# Mutating a nanobody against a DUF3024 protein

The target was a DUF3024 domain-containing protein from Alphaproteobacteria.

Target sequence: MYDLRMLYDETVARIEAFDDANGGGVGSYKNKGSCHLYLLETEAPIARLKPTGNGDEVRLGYWSHRRKWEDIDDMGGVVMPLDDALEFIANEAIFWTWT

Starting nanobody, numbered sequentially along the chain: QVQLVESGGGLVQAGGSLRLSCVVSGSISRTSIVGWYRQAPGKQRELVAAIGSGGSTNYVDSVKGRFTISKDNAKKTVYLQMNSLKPEDTADYFCNLREAFRPSVQVWGQGTQVTVSS

Here is the predicted structure of the unmutated complex.
Amino acid sequence: MYDLRMLYDETVARIEAFDDANGGGVGSYKNKGSCHLYLLETEAPIARLKPTGNGDEVRLGYWSHRRKWEDIDDMGGVVMPLDDALEFIANEAIFWTWT
Amino acid sequence: QVQLVESGGGLVQAGGSLRLSCVVSGSISRTSIVGWYRQAPGKQRELVAAIGSGGSTNYVDSVKGRFTISKDNAKKTVYLQMNSLKPEDTADYFCNLREAFRPSVQVWGQGTQVTVSS
């Protein structure tokens, strides 16, 4: 018996589409329900998107200079819909300054 | 080609203020991030402040409340307003432009020296 596993992950697909529109240098993968963004060139972590369970809302984390995932404290653990999160990541310097 | 030119450095008494300018020539993409970095003698270059293309800002803790990064899109200029300066702020200050999605696409300025005397 052949077991074909073709998993189309909509979140990953939306991230790839956004990346293609913005220069095409970001990879993503799922780990225990979270989606992790990283630079393809260096494999440096950019962001962690943790689903809240409400629609496509995600909680954002960044990879800090302490070499751990941290919430955005200035914004009180920021939660937003996926497309808004991607636009926020693209424009917020903290996700890119350690890459 | 993008080029960055810093200005506004100098000698200032502790408690004083300076405003650094970084003029960007060339095309700036929607995903560009402009940052100010500093390097004191014998130390590694460190981030001071950064501003995203949409205007969002980020600061290291040691300058929060004292330094402000801002931009003027019409002049293609990014500013660093430095208030309540301390001797430990003495460093060579560099402007950097970086592409969020393509980090190998980045440009450094030549730097401007800030010296804070006690």

Nothing here rests on binding measurements; every structure and every effect is a prediction.

## V34I and N58I

This variant replaced the binder's Val34 in CDR1 and Asn58 in CDR2 with isoleucine. Neither had assignable contacts, because the starting design could not be placed reliably on the target. With V34I and N58I, predicted binding improved greatly, and the variant became the current lead.

Ile58 lay against the target's Ala93, Ile94 and Trp98, while Ile34 made no consistent contact. Such a nonpolar patch plausibly suits isoleucine better than an amide, although Ile34 may have helped from within the fold.

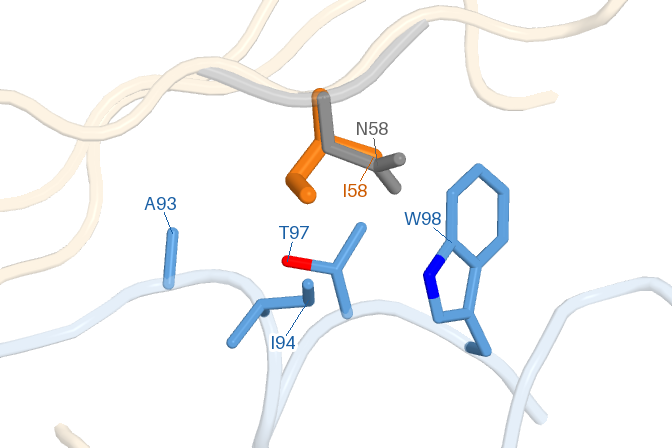
N58I beside the target's Ala93, Ile94, Thr97 and Trp98, with the old binder superposed on the new pose, the old side chain gray, the new one orange and target residues blue. Here and below, any dashes link polar atoms that lie close in one sampled model; the discussion ignores those that don't recur across predictions.

## S53T and F101W

The binder's Ser53, in CDR2, made a main-chain hydrogen bond with the backbone of the target's Asn91. Phe101, in CDR3, nestled among the target's Phe18, Asp19, Asn22, Val26, Ala90 and Trp96. Carrying S53T and F101W, the binder was predicted to bind worse than the current lead, which was retained.

Thr53 kept the backbone bond. Trp101 kept its neighbors, reached the target's Ile89 and hydrogen-bonded to Asp19, while the binder's Ser56 gained contacts with Glu92 and Ala93. These additions do not explain the decline, which could have come from either mutation.

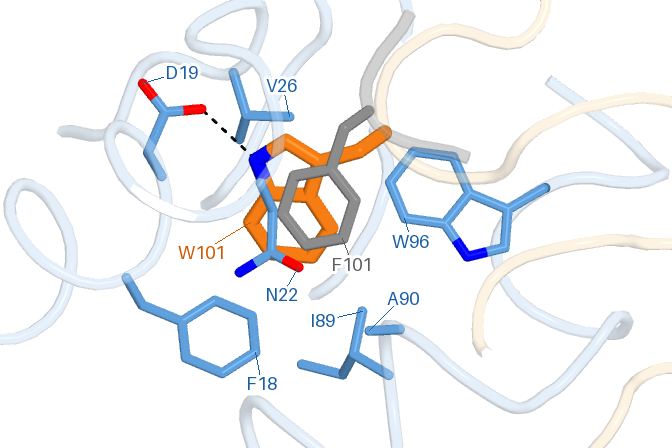
F101W among the target's Phe18, Asp19, Asn22, Val26, Ile89, Ala90 and Trp96.

## R30Y and G52S

Arg30 in CDR1 formed a salt bridge with the target's Glu87 and a hydrogen bond with Asn22. Gly52 in CDR2 only grazed the target's Asn91 and Ala93. The R30Y/G52S variant was modelled as a far worse binder than the current lead and was dropped.

It had no reliable placement on the target. Tyrosine cannot replace the charge pairing with Glu87, and a side chain at position 52 may have crowded a close approach.

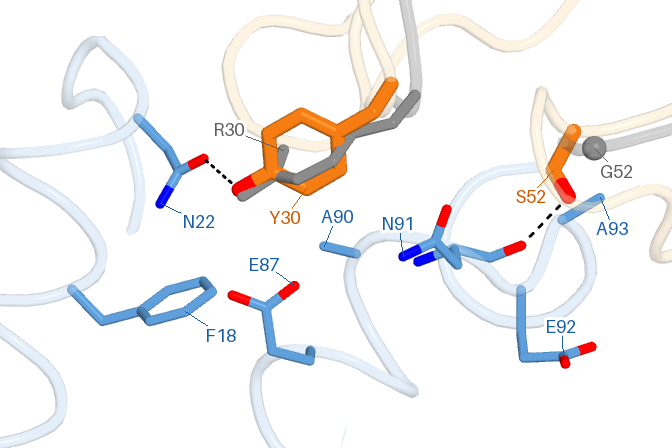
R30Y and G52S with target residues including Asn22, Glu87, Asn91 and Ala93.

## P103R

Pro103 in CDR3 rested on Leu39, in a strand of the target. With P103R, computed binding weakened sharply, and proline stayed.

No convincing complex emerged from this single change. Proline both restrains a loop and offers a compact nonpolar surface, and a long, flexible arginine probably sacrificed both, despite the target's nearby Glu41.

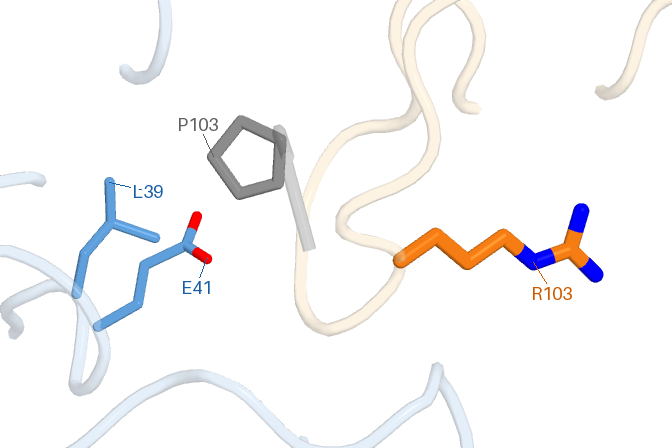
P103R near the target's Leu39 and Glu41, with the variant superposed on the earlier pose.

## G54A and S104P

Gly54 in CDR2 shared a backbone hydrogen bond with the target's Asn91. Ser104 in CDR3 hydrogen-bonded to the target's Glu41 through both backbone and side chain. Carrying G54A and S104P, the binder was expected to bind far worse than the current lead, and neither mutation was kept.

The binding mode became uncertain. Proline has neither serine's hydroxyl nor its backbone NH, and alanine may disfavor a turn that glycine adopts easily. Either could have been responsible.

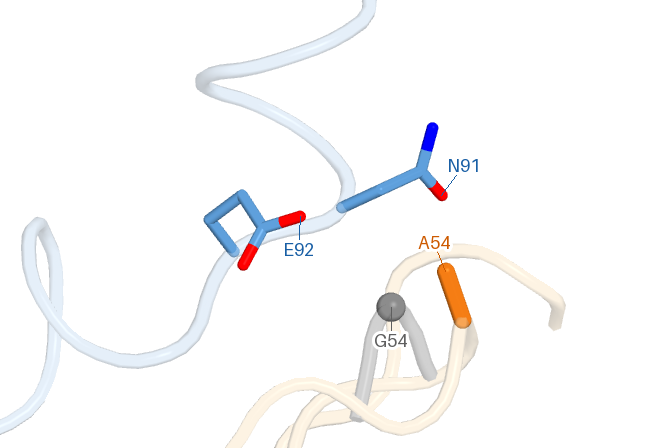
G54A beside the target's Asn91 and Glu92.

## S56A and R102Y

Ser56 in CDR2 hydrogen-bonded to the target's Glu92. Arg102 in CDR3 lay along the target's Gly23 and Gly24, bonding to the backbone of Gly23. The S56A/R102Y variant was a much poorer predicted binder than the current lead and was set aside.

It could not be positioned with confidence. A glycine-rich loop exposes carbonyls that arginine is well equipped to reach, so tyrosine may have been a poor substitute, but the loss of the Ser56 hydroxyl could also have mattered.

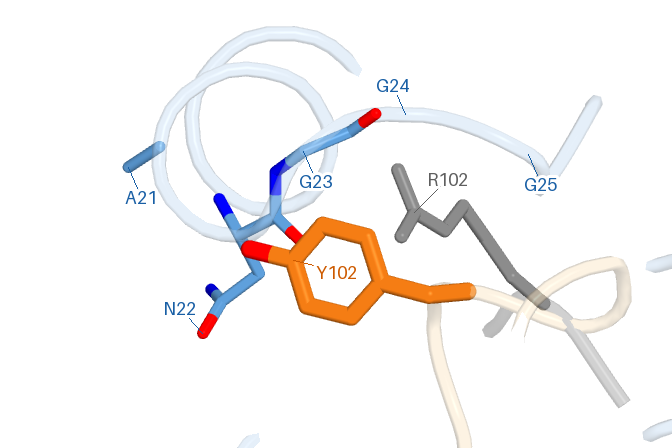
R102Y beside the target segment from Ala21 to Gly25.

## F101V and P103L

The binder's Phe101 occupied the pocket around the target's Phe18, Val26 and Trp96, and Pro103 sat on Leu39. With F101V and P103L, predicted binding fell steeply, leaving the current lead unchanged.

There was no dependable pose to inspect. Both replacements were hydrophobic, which suggests that shape mattered too: valine fills less space than a phenyl ring, and leucine lacks proline's rigidity.

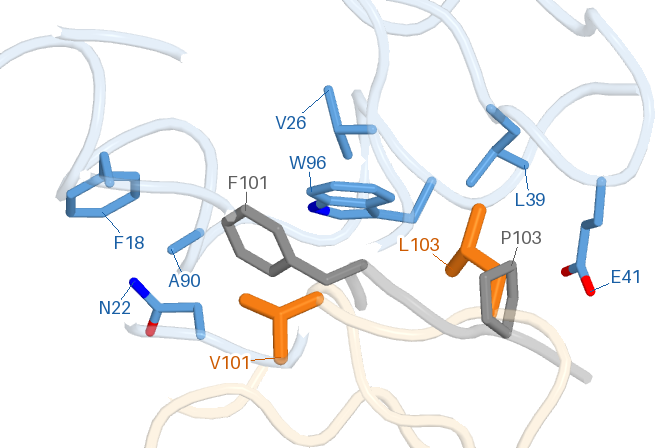
F101V and P103L, superposed on the earlier pose, with target residues including Phe18, Val26, Leu39 and Trp96.

## S56Y

Here the binder's Ser56, the hydrogen-bond partner of the target's Glu92, was changed alone. Carrying S56Y, the binder was predicted to bind better than the current lead and took its place.

Tyr56 leaned on Glu92 and hydrogen-bonded to it through its own backbone, and the neighboring Gly55 added another backbone bond to Glu92. The serine hydroxyl was thus replaceable, and the larger side chain seems to have helped seat CDR2 against this glutamate.

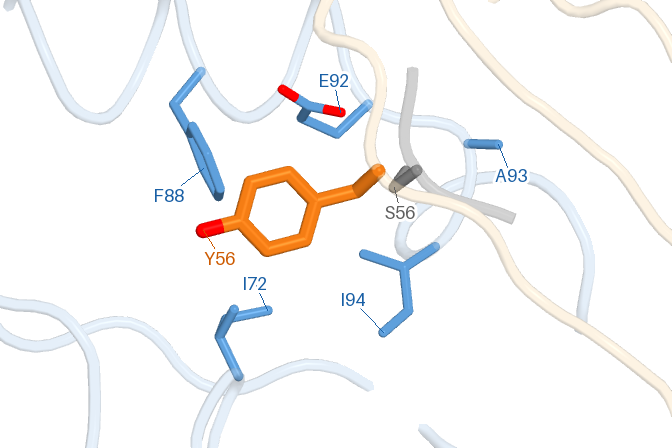
S56Y with the target's Ile72, Phe88, Glu92, Ala93 and Ile94.

## S53H

The binder's Ser53 met the target's Asn91 backbone to backbone. The S53H variant was computed to be about as good a binder as the current lead, so serine remained at this stage.

His53 preserved the bond and laid its ring against Asn91. The main chain probably supplied the important interaction, with the extra packing adding little.

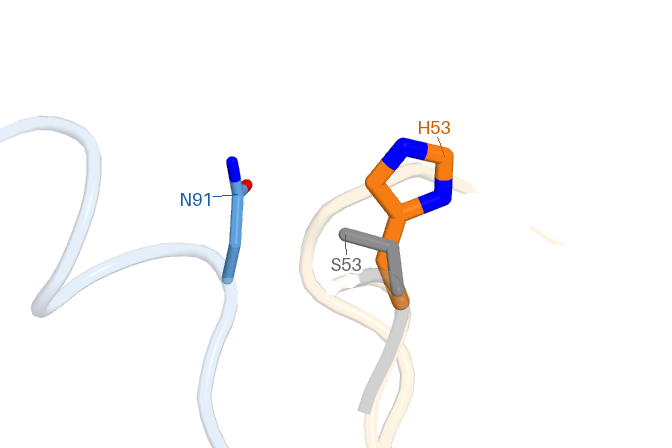
S53H beside the target's Asn91.

## G54E and F101Y

The binder's Gly54 bonded to the backbone of the target's Asn91, and Phe101 contacted Phe18, Asn22, Val26, Ala90 and Trp96. With G54E and F101Y, modelled binding weakened greatly, and both were discarded.

The nanobody no longer had a well-defined position. Glu54 would bring a negative charge near the target's Glu87 and Glu92, while Tyr101 would put a hydroxyl into a largely nonpolar pocket. The pairing left these explanations unseparated.

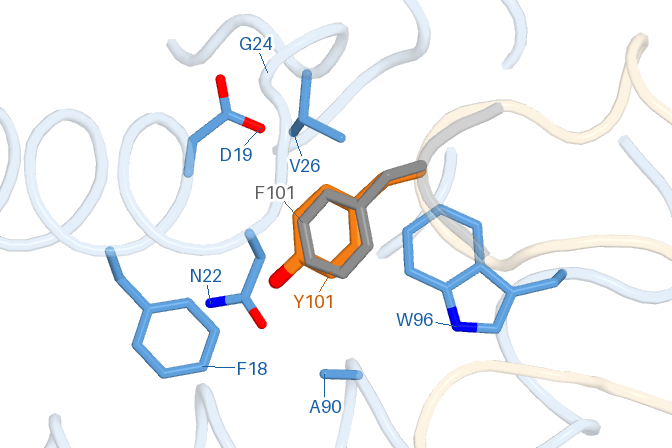
F101Y among target residues including Phe18, Asn22, Val26, Ala90 and Trp96.

## Y56N

The binder's Tyr56 pressed against the target's Glu92 and made a backbone hydrogen bond to it. Carrying Y56N, the binder was expected to bind worse than the current lead, and tyrosine was kept.

Asn56 retained both interactions and also touched the target's Ile94. Elsewhere, however, the binder's Gly55 lost its bond to Glu92, and Asp61 lost one to the target's His65. A smaller, more polar side chain may have held CDR2 less firmly.

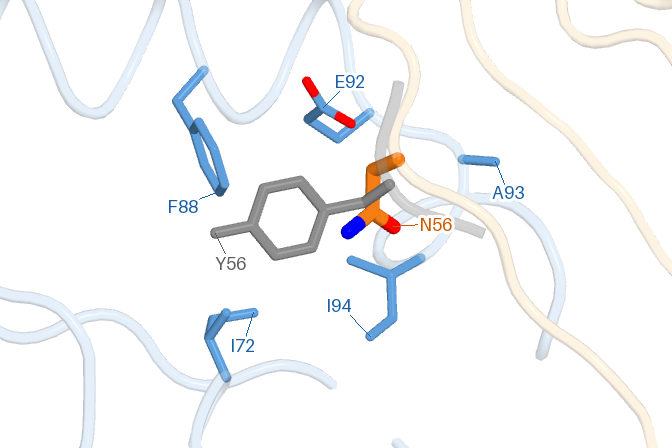
Y56N with the target's Ile72, Phe88, Glu92, Ala93 and Ile94.

## R30P and I58N

The binder's Arg30 engaged the target's Asn22 and Glu87, while Ile58 covered Ile94, Thr97 and Trp98. The R30P/I58N variant was a far worse predicted binder than the current lead and went no further.

Pro30 merely brushed the target's Ala90 and Asn91. Asn58, the starting residue, still touched Ile94 and Trp98 and hydrogen-bonded to Thr97. The binder's Asp61 gained a salt bridge with the target's Arg66, but the Gly55 bond to Glu92 disappeared. The new polar contacts apparently could not make up for losing both Arg30's interactions and a nonpolar side chain at 58.

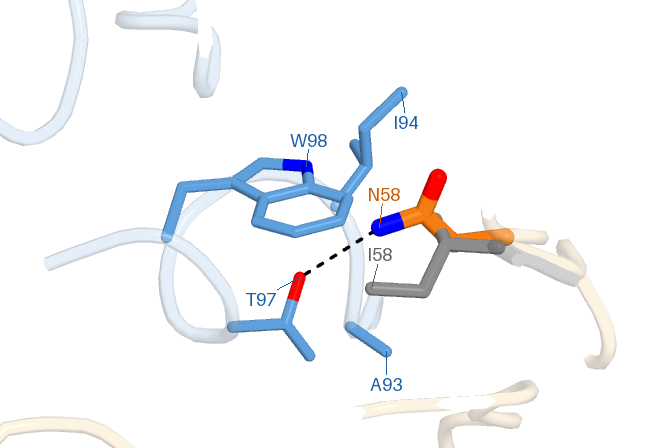
I58N with the target's Ala93, Ile94, Thr97 and Trp98.

## I33P and Y59W

Ile33 in CDR1 sat against the target's Ala93 and Trp96, and Tyr59 in CDR2 only skimmed Trp98. With I33P and Y59W, computed binding dropped markedly, and the current lead stood.

Pro33 kept the same partners, while Trp59 found no stable contact. The binder's Ser53 gained a hydrogen bond to Asn91 and Pro103 reached Trp96, but the bonds from Gly55 to Glu92 and Asp61 to His65 were lost. Proline may have distorted the end of CDR1, though the contacts alone hardly account for so large a drop.

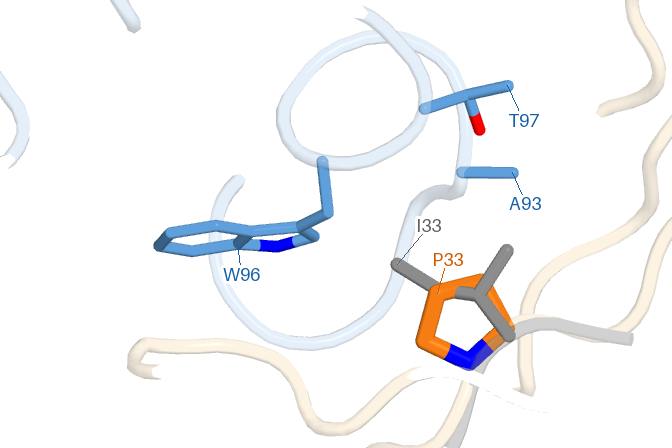
I33P beside the target's Ala93, Trp96 and Thr97.

## G54H and S104K

The binder's Gly54 made its backbone bond with the target's Asn91, while Ser104 only lightly touched Glu41 in this lead. Carrying G54H and S104K, the binder was predicted to bind far worse than the current lead and was not taken forward.

His54 packed against Asn91, and both it and Ser53 hydrogen-bonded to that residue, but position 54's backbone pairing was gone. So were the Gly55 and Asp61 bonds. Lys104 formed no salt bridge with Glu41. As with alanine and glutamate, a side chain at 54 may have disturbed the turn, although each came with a second mutation.

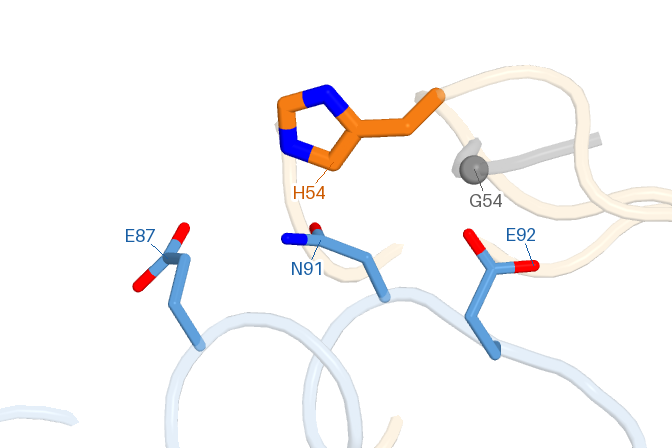
G54H near the target's Glu87, Asn91 and Glu92.

## S53H and Y56I

The binder's Ser53 was paired with the backbone of the target's Asn91, and Tyr56 lay against Glu92, bonding to it through the main chain. The S53H/Y56I variant was modelled as a better binder than the current lead and replaced it.

His53 again added packing on Asn91. Ile56 kept the Glu92 interactions and also reached the target's Phe88, a natural partner for a branched hydrocarbon. The Asp61 bond to His65 was lost, suggesting it was dispensable. Since S53H alone had been neutral, Ile56 probably supplied the gain, though the two may have cooperated.

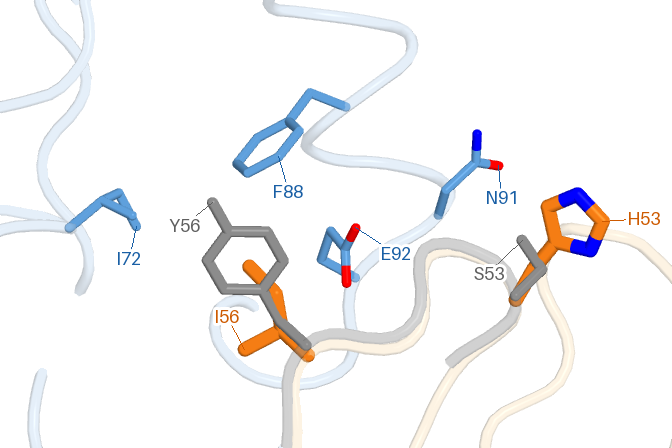
Y56I and S53H with the target's Ile72, Phe88, Asn91 and Glu92.

## G55N and F101D

The binder's Gly55 made a backbone hydrogen bond to the target's Glu92, and Phe101 filled the pocket lined by Phe18, Val26 and Trp96. With G55N and F101D, predicted binding weakened severely, and neither was adopted.

No trustworthy pose remained. Burying a carboxylate among nonpolar side chains is costly, making Asp101 a likely cause, but Asn55 may also have altered the CDR2 turn.

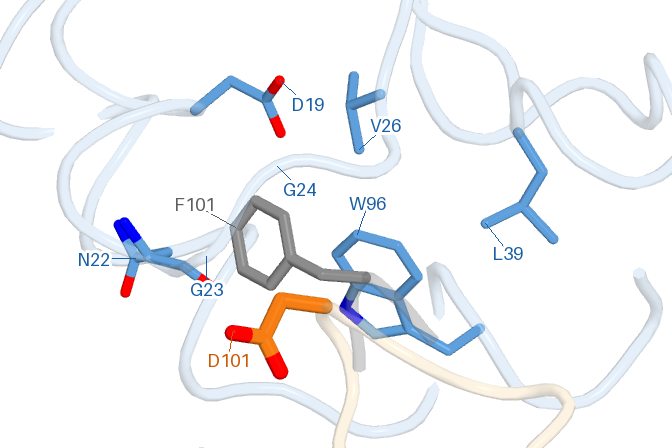
F101D, superposed on the earlier pose, with target residues including Asp19, Asn22, Val26 and Trp96.

## What this target wants from a binder

The best design carried V34I, S53H, S56I and N58I. It had a confidently modelled interface and far better predicted binding than the start.

Final sequence: QVQLVESGGGLVQAGGSLRLSCVVSGSISRTSIIGWYRQAPGKQRELVAAIGHGGITIYVDSVKGRFTISKDNAKKTVYLQMNSLKPEDTADYFCNLREAFRPSVQVWGQGTQVTVSS

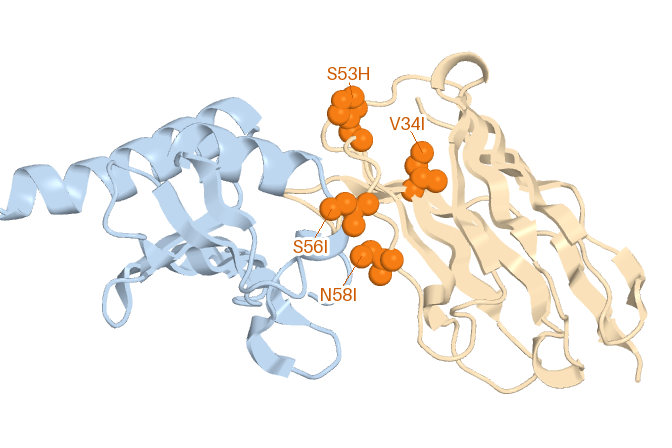
The whole final complex, with the target pale blue, the binder pale orange and side chains that differ from the start as orange spheres.

The predictions favored nonpolar coverage of the target's surface from Ala93 to Trp98. The binder's Ile58, Ile33 and Ala100 provided it, along with framework residues Leu47 and Val60, while Arg98 bonded to the backbone of Trp96. In CDR2, they favored main-chain hydrogen bonds to the target's Asn91 and Glu92, with glycines at 54 and 55 and an isoleucine at 56 that reached Phe88. Position 53 accepted serine or histidine.

Elsewhere in the binder, they favored keeping Phe101 in the pocket by the target's Phe18, Val26 and Trp96, and compact Pro103 on Leu39. The preferred polar partners were Arg30 for Glu87 and Asn22, Arg102 for the Gly23 backbone, and Ser104 for Glu41.

Single mutations argued against arginine at 103 and asparagine at 56. Replacing Arg30, Ile33, Gly54 or Phe101 also went with weaker predicted binding, though always alongside another change. Extra contacts were a poor guide on their own, and the predictions favored variants that added nonpolar packing while preserving the CDR2 backbone bonds.